The binder covers a helix on its target, an ADF-H domain-containing protein from Bacillariophycidae, along with parts of the neighbouring surface. Two glycines leave the helix backbone exposed, two methionines offer nonpolar contact, and lysine and arginine side chains add positive charge.

Target sequence: MSNVPIIAGTLQTDPRSGGQTKKSGVNPLPDISETWEKIRDNNNNEVDWLIAGYIGGSKTDIGVIKKGTGGLEAAAKELPDGEPIFGGCRLNKKGRFVKFYYCSENTSGMKKGRAAMHKNGVLNVMEGCDGEVKILPDMTEDDIEKIY

The starting design is a 69-residue minibinder, two helices joined by a loop.

Starting sequence: DPNETERERRRRLRRELIRQKREIQEQMREILRRLRGGGDGATREERAELERDYRAYLRNFRERIEALQ

Predicted complex (target, then binder):
Amino acid sequence: MSNVPIIAGTLQTDPRSGGQTKKSGVNPLPDISETWEKIRDNNNNEVDWLIAGYIGGSKTDIGVIKKGTGGLEAAAKELPDGEPIFGGCRLNKKGRFVKFYYCSENTSGMKKGRAAMHKNGVLNVMEGCDGEVKILPDMTEDDIEKIY
Amino acid sequence: DPNETERERRRRLRRELIRQKREIQEQMREILRRLRGGGDGATREERAELERDYRAYLRNFRERIEALQ
Repeated sequence: MSNVPIIAGTLQTDPRSGGQTKKSGVNPLPDISETWEKIRDNNNNEVDWLIAGYIGGSKTDIGVIKKGTGGLEAAAKELPDGEPIFGGCRLNKKGRFVKFYYCSENTSGMKKGRAAMHKNGVLNVMEGCDGEVKILPDMTEDDIEKIY
Repeated sequence: DPNETERERRRRLRRELIRQKREIQEQMREILRRLRGGGDGATREERAELERDYRAYLRNFRERIEALQ
């Protein structure tokens, strides 16, 4: 898995990311990529999803707030209300990796705006994904089967 | 595309950046409009901070798009 240090403190040079660097005001913490490396390991049985969010009232520091097993359905049960989150998941049955972003209806406009600008920079930390998927709190296994 | 030339790659990436910039501009226009109308109880200072961050974000996009010409 990639250990590329493009996550924190670098000026964004990869056009795919949307410009989310410290110069742009977002700082994804190292625990995101560290956890993602474990998720990328298909033989790891301890974690297959992570959810990251703003840490300690920070407007710029993004770190892992939840992680676990049970795939995307389990991750969906952990989506918070009112706080934007960024995440990734291994789809064990399909041999694929996905990333996701979630922002509930109750999220303030200030939080929505800041998170929208940060989204691509944070999601790019989760390298090697087959795509971005929509995640919802009431997501079922049938919904997941339709993704790929 | 593994057979993509460097020039083709730059054009594709440039188009994608322009698309992303427009998408975010549309989202931010709606968000900022509601905030200026009193939404969420945000203070004038908080709104100004978000607007400054947004201008810096857009400047970064412009610089990256220009670098791919």

All structures and verdicts on binding here come from computation, not measurement. Each round makes two substitutions in the incumbent, the best binder so far, so an outcome belongs to the pair.

## Round 1

Problem: Binder Leu35 rests against target Gly109 and Met110, while Leu68 has no lasting contact. What follows from Leu35Phe and Leu68Tyr?

Solution: The modelled interface deteriorates sharply. Phe35 keeps the same partners and binder Asp40 gains a hydrogen bond to the target backbone, but binder Leu50 loses target Arg114. These small changes hardly explain the loss.

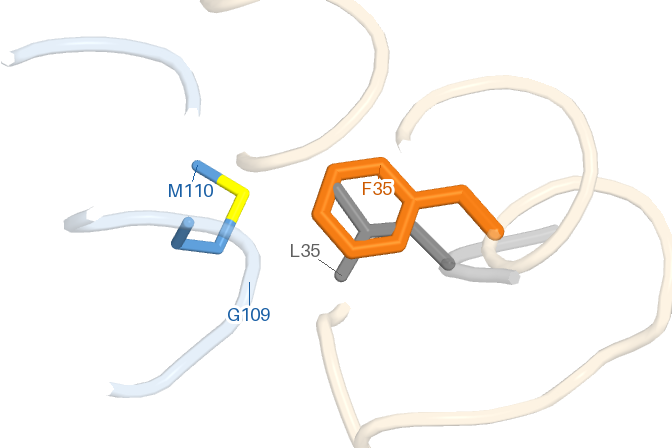
Leu35Phe beside target Gly109 and Met110, with the old side chain gray, the new one orange and target residues blue. In every panel, a dashed line is a polar contact in that particular model; the text follows the consensus of the predictions, so the two can differ.

## Round 2

Problem: Binder Met28 covers target Gly113, and Asn60 has no steady partner. How do Met28Thr and Asn60Tyr fare?

Solution: They are expected to reduce affinity greatly, and no reliable binding arrangement emerges. Short, branched threonine may fail to reach the backbone that methionine covers.

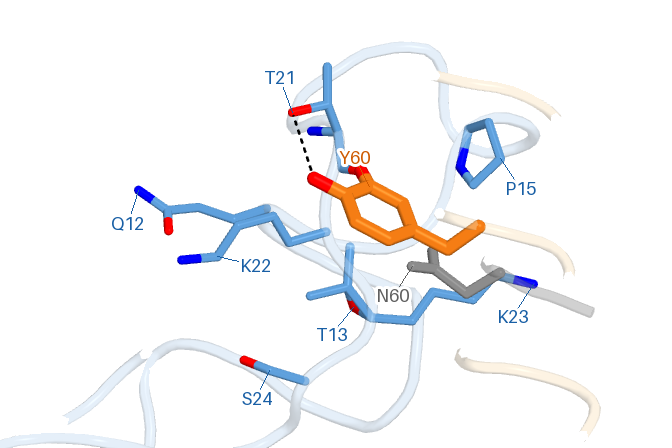
Asn60Tyr, with target residues including Lys22, Lys23 and Ser24.

## Round 3

Problem: In the binder's second helix, Glu46 touches target Met110 and Tyr57 touches target Met117. What do Glu46Ile and Tyr57Leu do?

Solution: The modelled interface deteriorates badly, leaving the binder's placement uncertain. Methionine often packs well against aromatic rings, so losing the tyrosine could contribute.

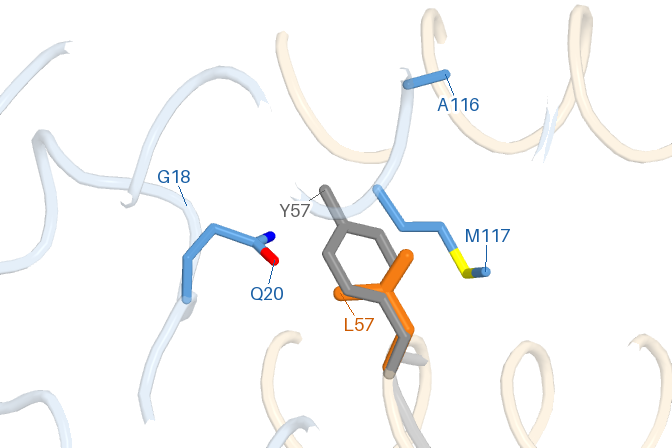
Tyr57Leu laid onto the earlier pose, near target Ala116 and Met117.

## Round 4

Problem: Leu13Gly alters a first-helix residue without steady contact, and Glu46Tyr replaces a neighbour of target Met110. What happens?

Solution: A large drop in affinity is expected, with no dependable pose. Glycine may loosen the helix, and tyrosine may be awkwardly bulky.

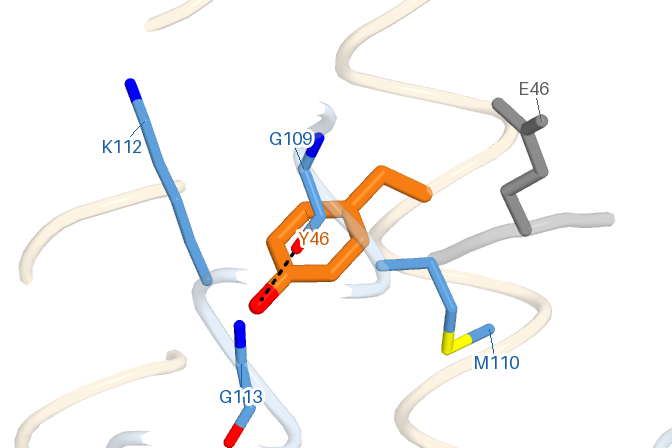
Glu46Tyr with target Gly109, Met110, Lys112 and Gly113.

## Round 5

Problem: Binder Ile31 lies over target Gly109, Lys112 and Gly113, while Leu50 meets target Met110 and Arg114. What comes of Ile31Gln and Leu50Ala?

Solution: The modelled interface deteriorates severely. The binder sits differently, with Gln31 hydrogen-bonding to the backbone of target Gly109 and Met110, and both new residues touching that methionine. The bonds apparently cannot replace the lost nonpolar packing.

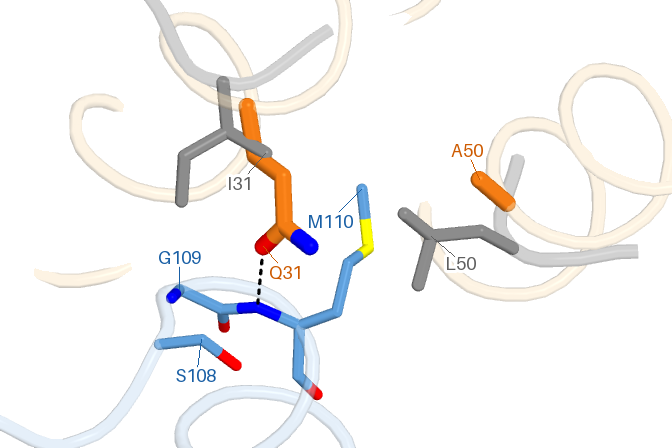
Ile31Gln and Leu50Ala near target Ser108, Gly109 and Met110, with the old binder laid onto the new pose.

## Round 6

Problem: Binder Leu17 lacks a regular partner, whereas Glu46 leans on target Met110. What is the effect of Leu17Trp and Glu46Leu?

Solution: This pair is expected to reduce affinity steeply, and the binder cannot be placed with confidence. Three more hydrophobic replacements for Glu46 have now lost, hinting that glutamate suits the site, though none is tested alone.

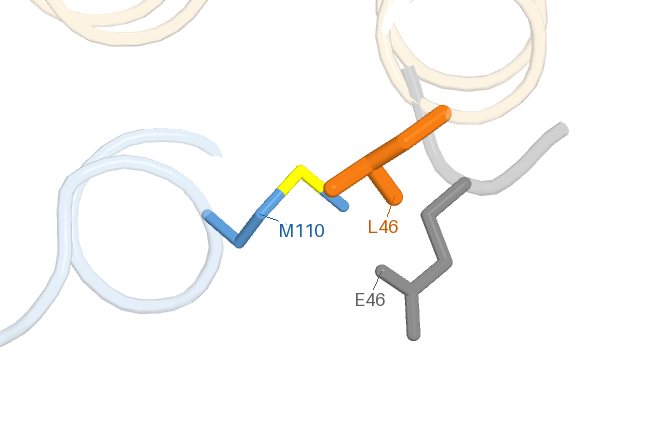
Glu46Leu laid onto the earlier pose, beside target Met110.

## Round 7

Problem: Binder Gln20 grazes target Asn120, and Leu50 sits against target Met110 and Arg114. How do Gln20Arg and Leu50Trp compare?

Solution: The modelled interface deteriorates greatly, and its geometry becomes uncertain. Tryptophan may be too large for leucine's space.

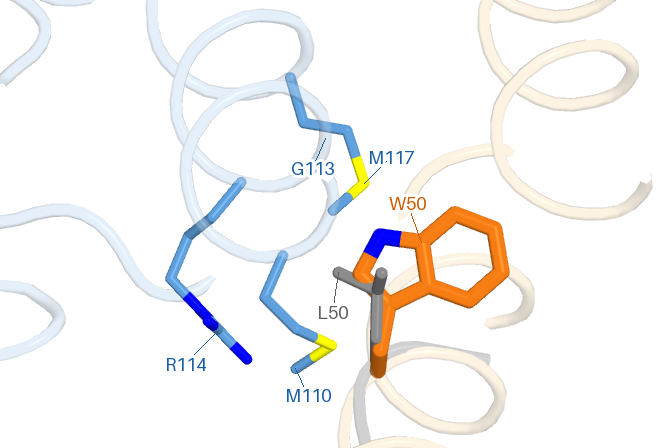
Leu50Trp laid onto the earlier pose, among target Met110, Gly113, Arg114 and Met117.

## Round 8

Problem: Leu13Ala trims a residue with no steady contact, while Leu50Lys replaces the leucine against target Met110 and Arg114. What results?

Solution: Predicted affinity falls a long way, without a convincing pose. Lysine probably puts an unwelcome positive charge beside the target's arginine.

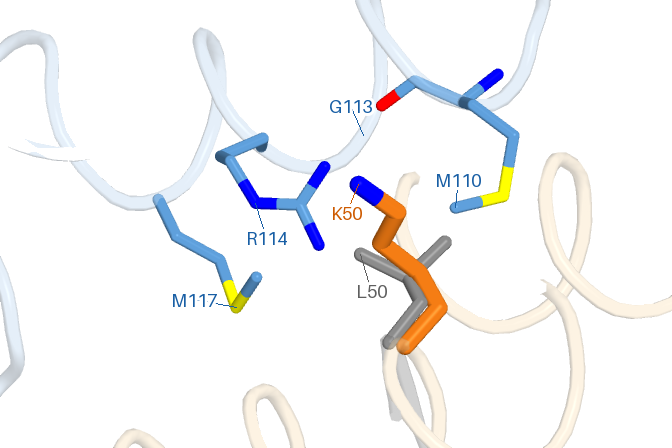
Leu50Lys laid onto the earlier pose, among target Met110, Gly113, Arg114 and Met117.

## Round 9

Problem: Binder Ile24 brushes target Ala116, and Asp53 forms a salt bridge with target Arg114. What do Ile24Val and Asp53Glu bring?

Solution: The modelled interface improves greatly, and this variant becomes the incumbent. Val24 nestles against target Ala116 and Met117, while Glu53 keeps the bridge. The binder shifts, bringing its Gln20 onto target Asn120 and its Met28 onto target Met117, as its Leu35 and Ala42 leave target Met110. A smaller nonpolar residue and a longer acid may together let the helices settle better.

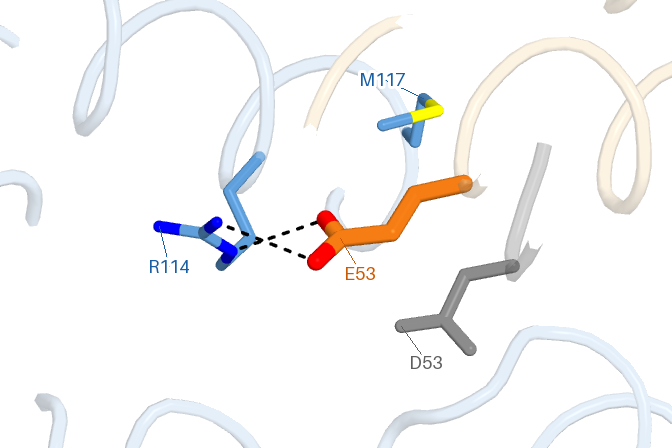
Asp53Glu with target Arg114 and Met117.

## Round 10

Problem: Gly39 in the binder's loop has no lasting contact, and Arg47 only skims target Met110. What about Gly39Ala with Arg47Ile?

Solution: The pair is expected to enhance affinity, and both carry forward. Neither gains a contact, and binder Val24 leaves target Ala116 as the pose shifts, so the contacts offer no explanation. Alanine might stiffen the loop.

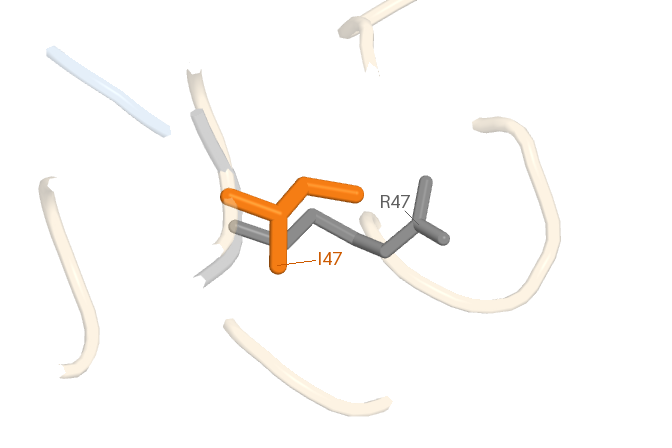
Arg47Ile, with no target residue close enough to draw.

## Round 11

Problem: Neither Ala42 in the binder's loop nor Phe61 in its second helix now touches the target steadily. How do Ala42Val and Phe61Met perform?

Solution: The modelled interface improves, giving a new incumbent. Val42 just reaches target Met110, while binder Glu46 eases off it. Binder Glu53 now also lies along target Arg114, and binder Arg9 nears the like-charged target Arg16. Met61 finds no partner, so the benefit may be indirect.

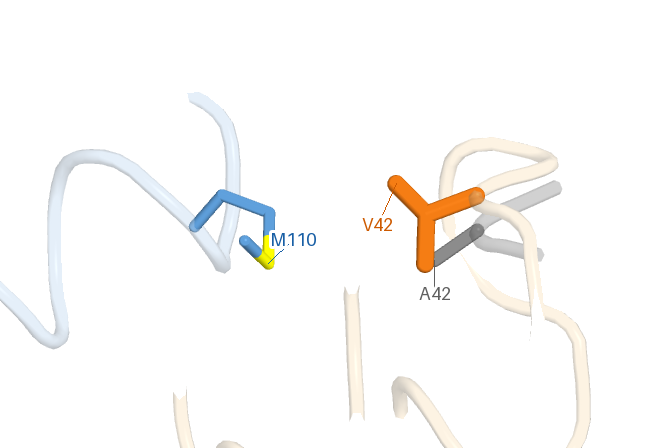
Ala42Val beside target Met110.

## Round 12

Problem: Binder Val24 contacts target Met117, and Glu46 lightly touches target Met110. Where do Val24Phe and Glu46Val lead?

Solution: They are expected to reduce affinity drastically, and no trustworthy pose remains. The ring may crowd the target helix, although replacing Glu46 is again a suspect.

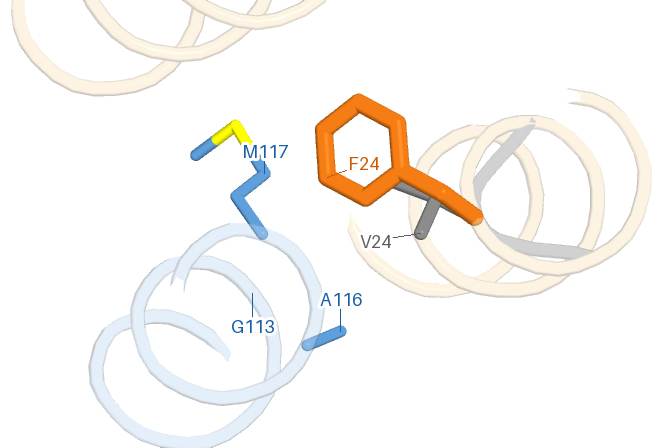
Val24Phe laid onto the earlier pose, near target Gly113, Ala116 and Met117.

## Round 13

Problem: Binder Val24 and Leu50 meet target Met117 and Met110, respectively. What happens with Val24Arg and Leu50Gln?

Solution: The modelled interface deteriorates heavily, with the binder's position unresolved. Charged and polar groups are probably poor partners for these methionines.

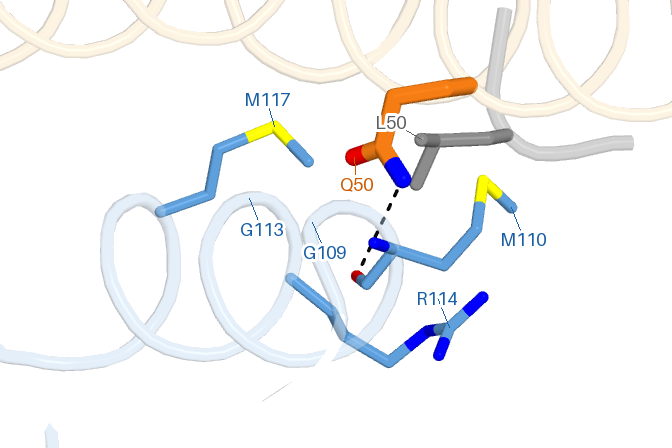
Leu50Gln among target residues including Met110, Arg114 and Met117.

## Round 14

Problem: Binder Glu53 lies along and pairs with target Arg114, while Tyr57 rests on target Met117. What do Glu53Asp and Tyr57His change?

Solution: They are expected to reduce affinity. Asp53 retains the salt bridge but loses the packing. His57 still touches target Met117 and hydrogen-bonds to its backbone, and binder Glu23 pairs with target Lys119. Such gains seemingly do not offset the smaller side chains.

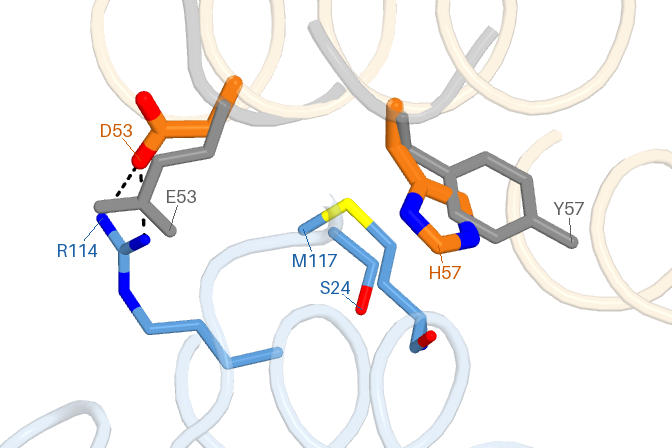
Glu53Asp and Tyr57His with target Ser24, Arg114 and Met117.

## Round 15

Problem: Binder Leu13 has no consistent partner, and Val42 grazes target Met110. How do Leu13Ile and Val42Ala fare?

Solution: The modelled interface holds about level, and the incumbent stays. Neither new residue makes steady contact. Binder Glu46 regains target Met110, while Glu53 loses its packing against target Arg114. Val42 thus appears dispensable.

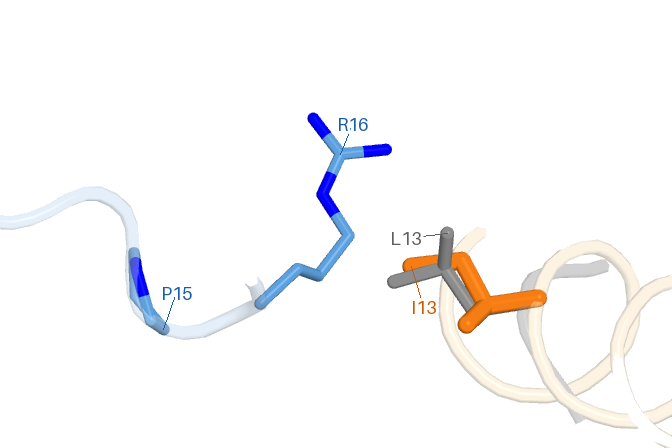
Leu13Ile near target Pro15 and Arg16.

## Round 16

Problem: Binder Val24 and Tyr54 both touch target Met117. What follows from Val24Lys and Tyr54Phe?

Solution: The modelled interface deteriorates. Phe54 keeps its contact, but Lys24 moves to target Ala116 and approaches target Lys119. Repulsion between the lysines is a plausible cost.

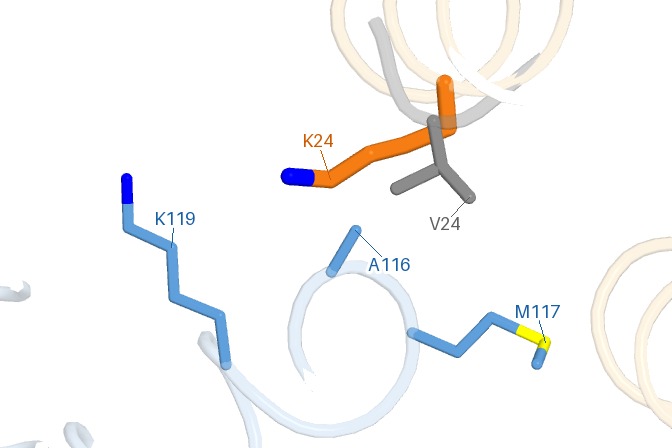
Val24Lys with target Ala116, Met117 and Lys119.

## Round 17

Problem: Binder Ile31 covers target Gly109 and Lys112, and Arg64 brushes target Gly19. What do Ile31Arg and Arg64Tyr do?

Solution: Together they are expected to reduce affinity. Tyr64 gains packing against target Gly19, Gln20 and Lys23, but Arg31 brings positive charge beside target Lys112, and binder Glu49 loses its bridge to target Arg114. The electrostatic costs may outweigh the added contact.

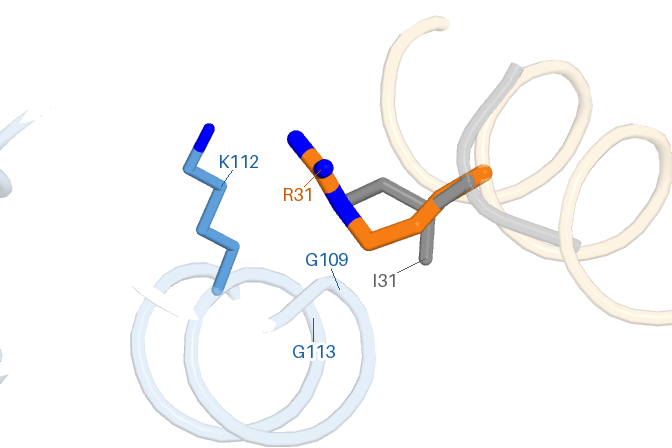
Ile31Arg with target Gly109, Lys112 and Gly113.

## Round 18

Problem: Binder Leu17 has no steady contact, while Met28 spans target Gly113 and Met117. What comes of Leu17Glu and Met28Tyr?

Solution: The modelled interface deteriorates sharply. Neither new residue holds a contact in the shifted pose. A rigid ring may not fit where flexible methionine does.

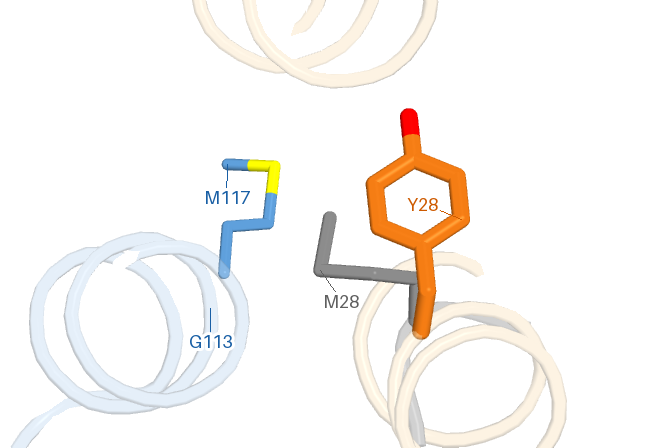
Met28Tyr with target Gly113 and Met117.

## What the target wants

The best design is that of round 11, expected to enhance affinity greatly over the start. It carries Ile24Val, Gly39Ala, Ala42Val, Arg47Ile, Asp53Glu and Phe61Met.

Final sequence: DPNETERERRRRLRRELIRQKREVQEQMREILRRLRGGADGVTREEIAELEREYRAYLRNMRERIEALQ

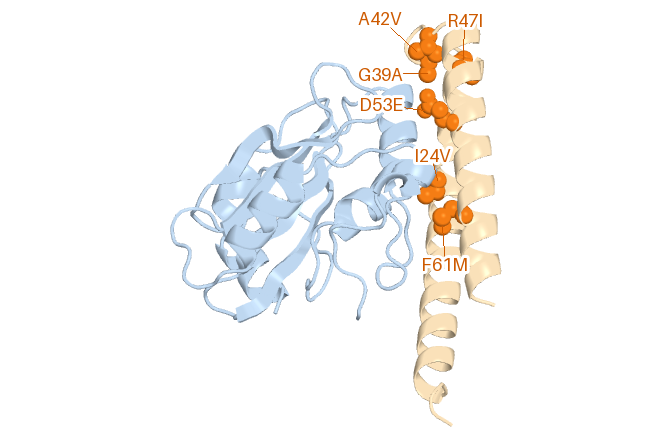
The final complex, with the target pale blue, the binder pale orange and side chains that differ from the start as orange spheres.

The predictions favor nonpolar, nonaromatic side chains along the binder's first helix: Val24 against target Met117, Met28 over target Gly113, and Ile31 and Leu35 over target Gly109. On the second helix they favor Leu50 against target Met110, and Tyr54 and Tyr57 against target Met117.

Acidic binder residues complete the modelled interface. Glu49 pairs with target Lys59 and Arg114, Glu53 both pairs with and lies along that arginine, and Asp40 hydrogen-bonds to the backbone of target Gly109.

Although paired substitutions leave individual causes uncertain, the predictions favor keeping binder Glu46 and avoiding rings at binder positions 24, 28, 35 and 50, polar replacements at 28, 31 and 50, and positive charge at 24, 31 and 50, near the target's own lysines and arginine.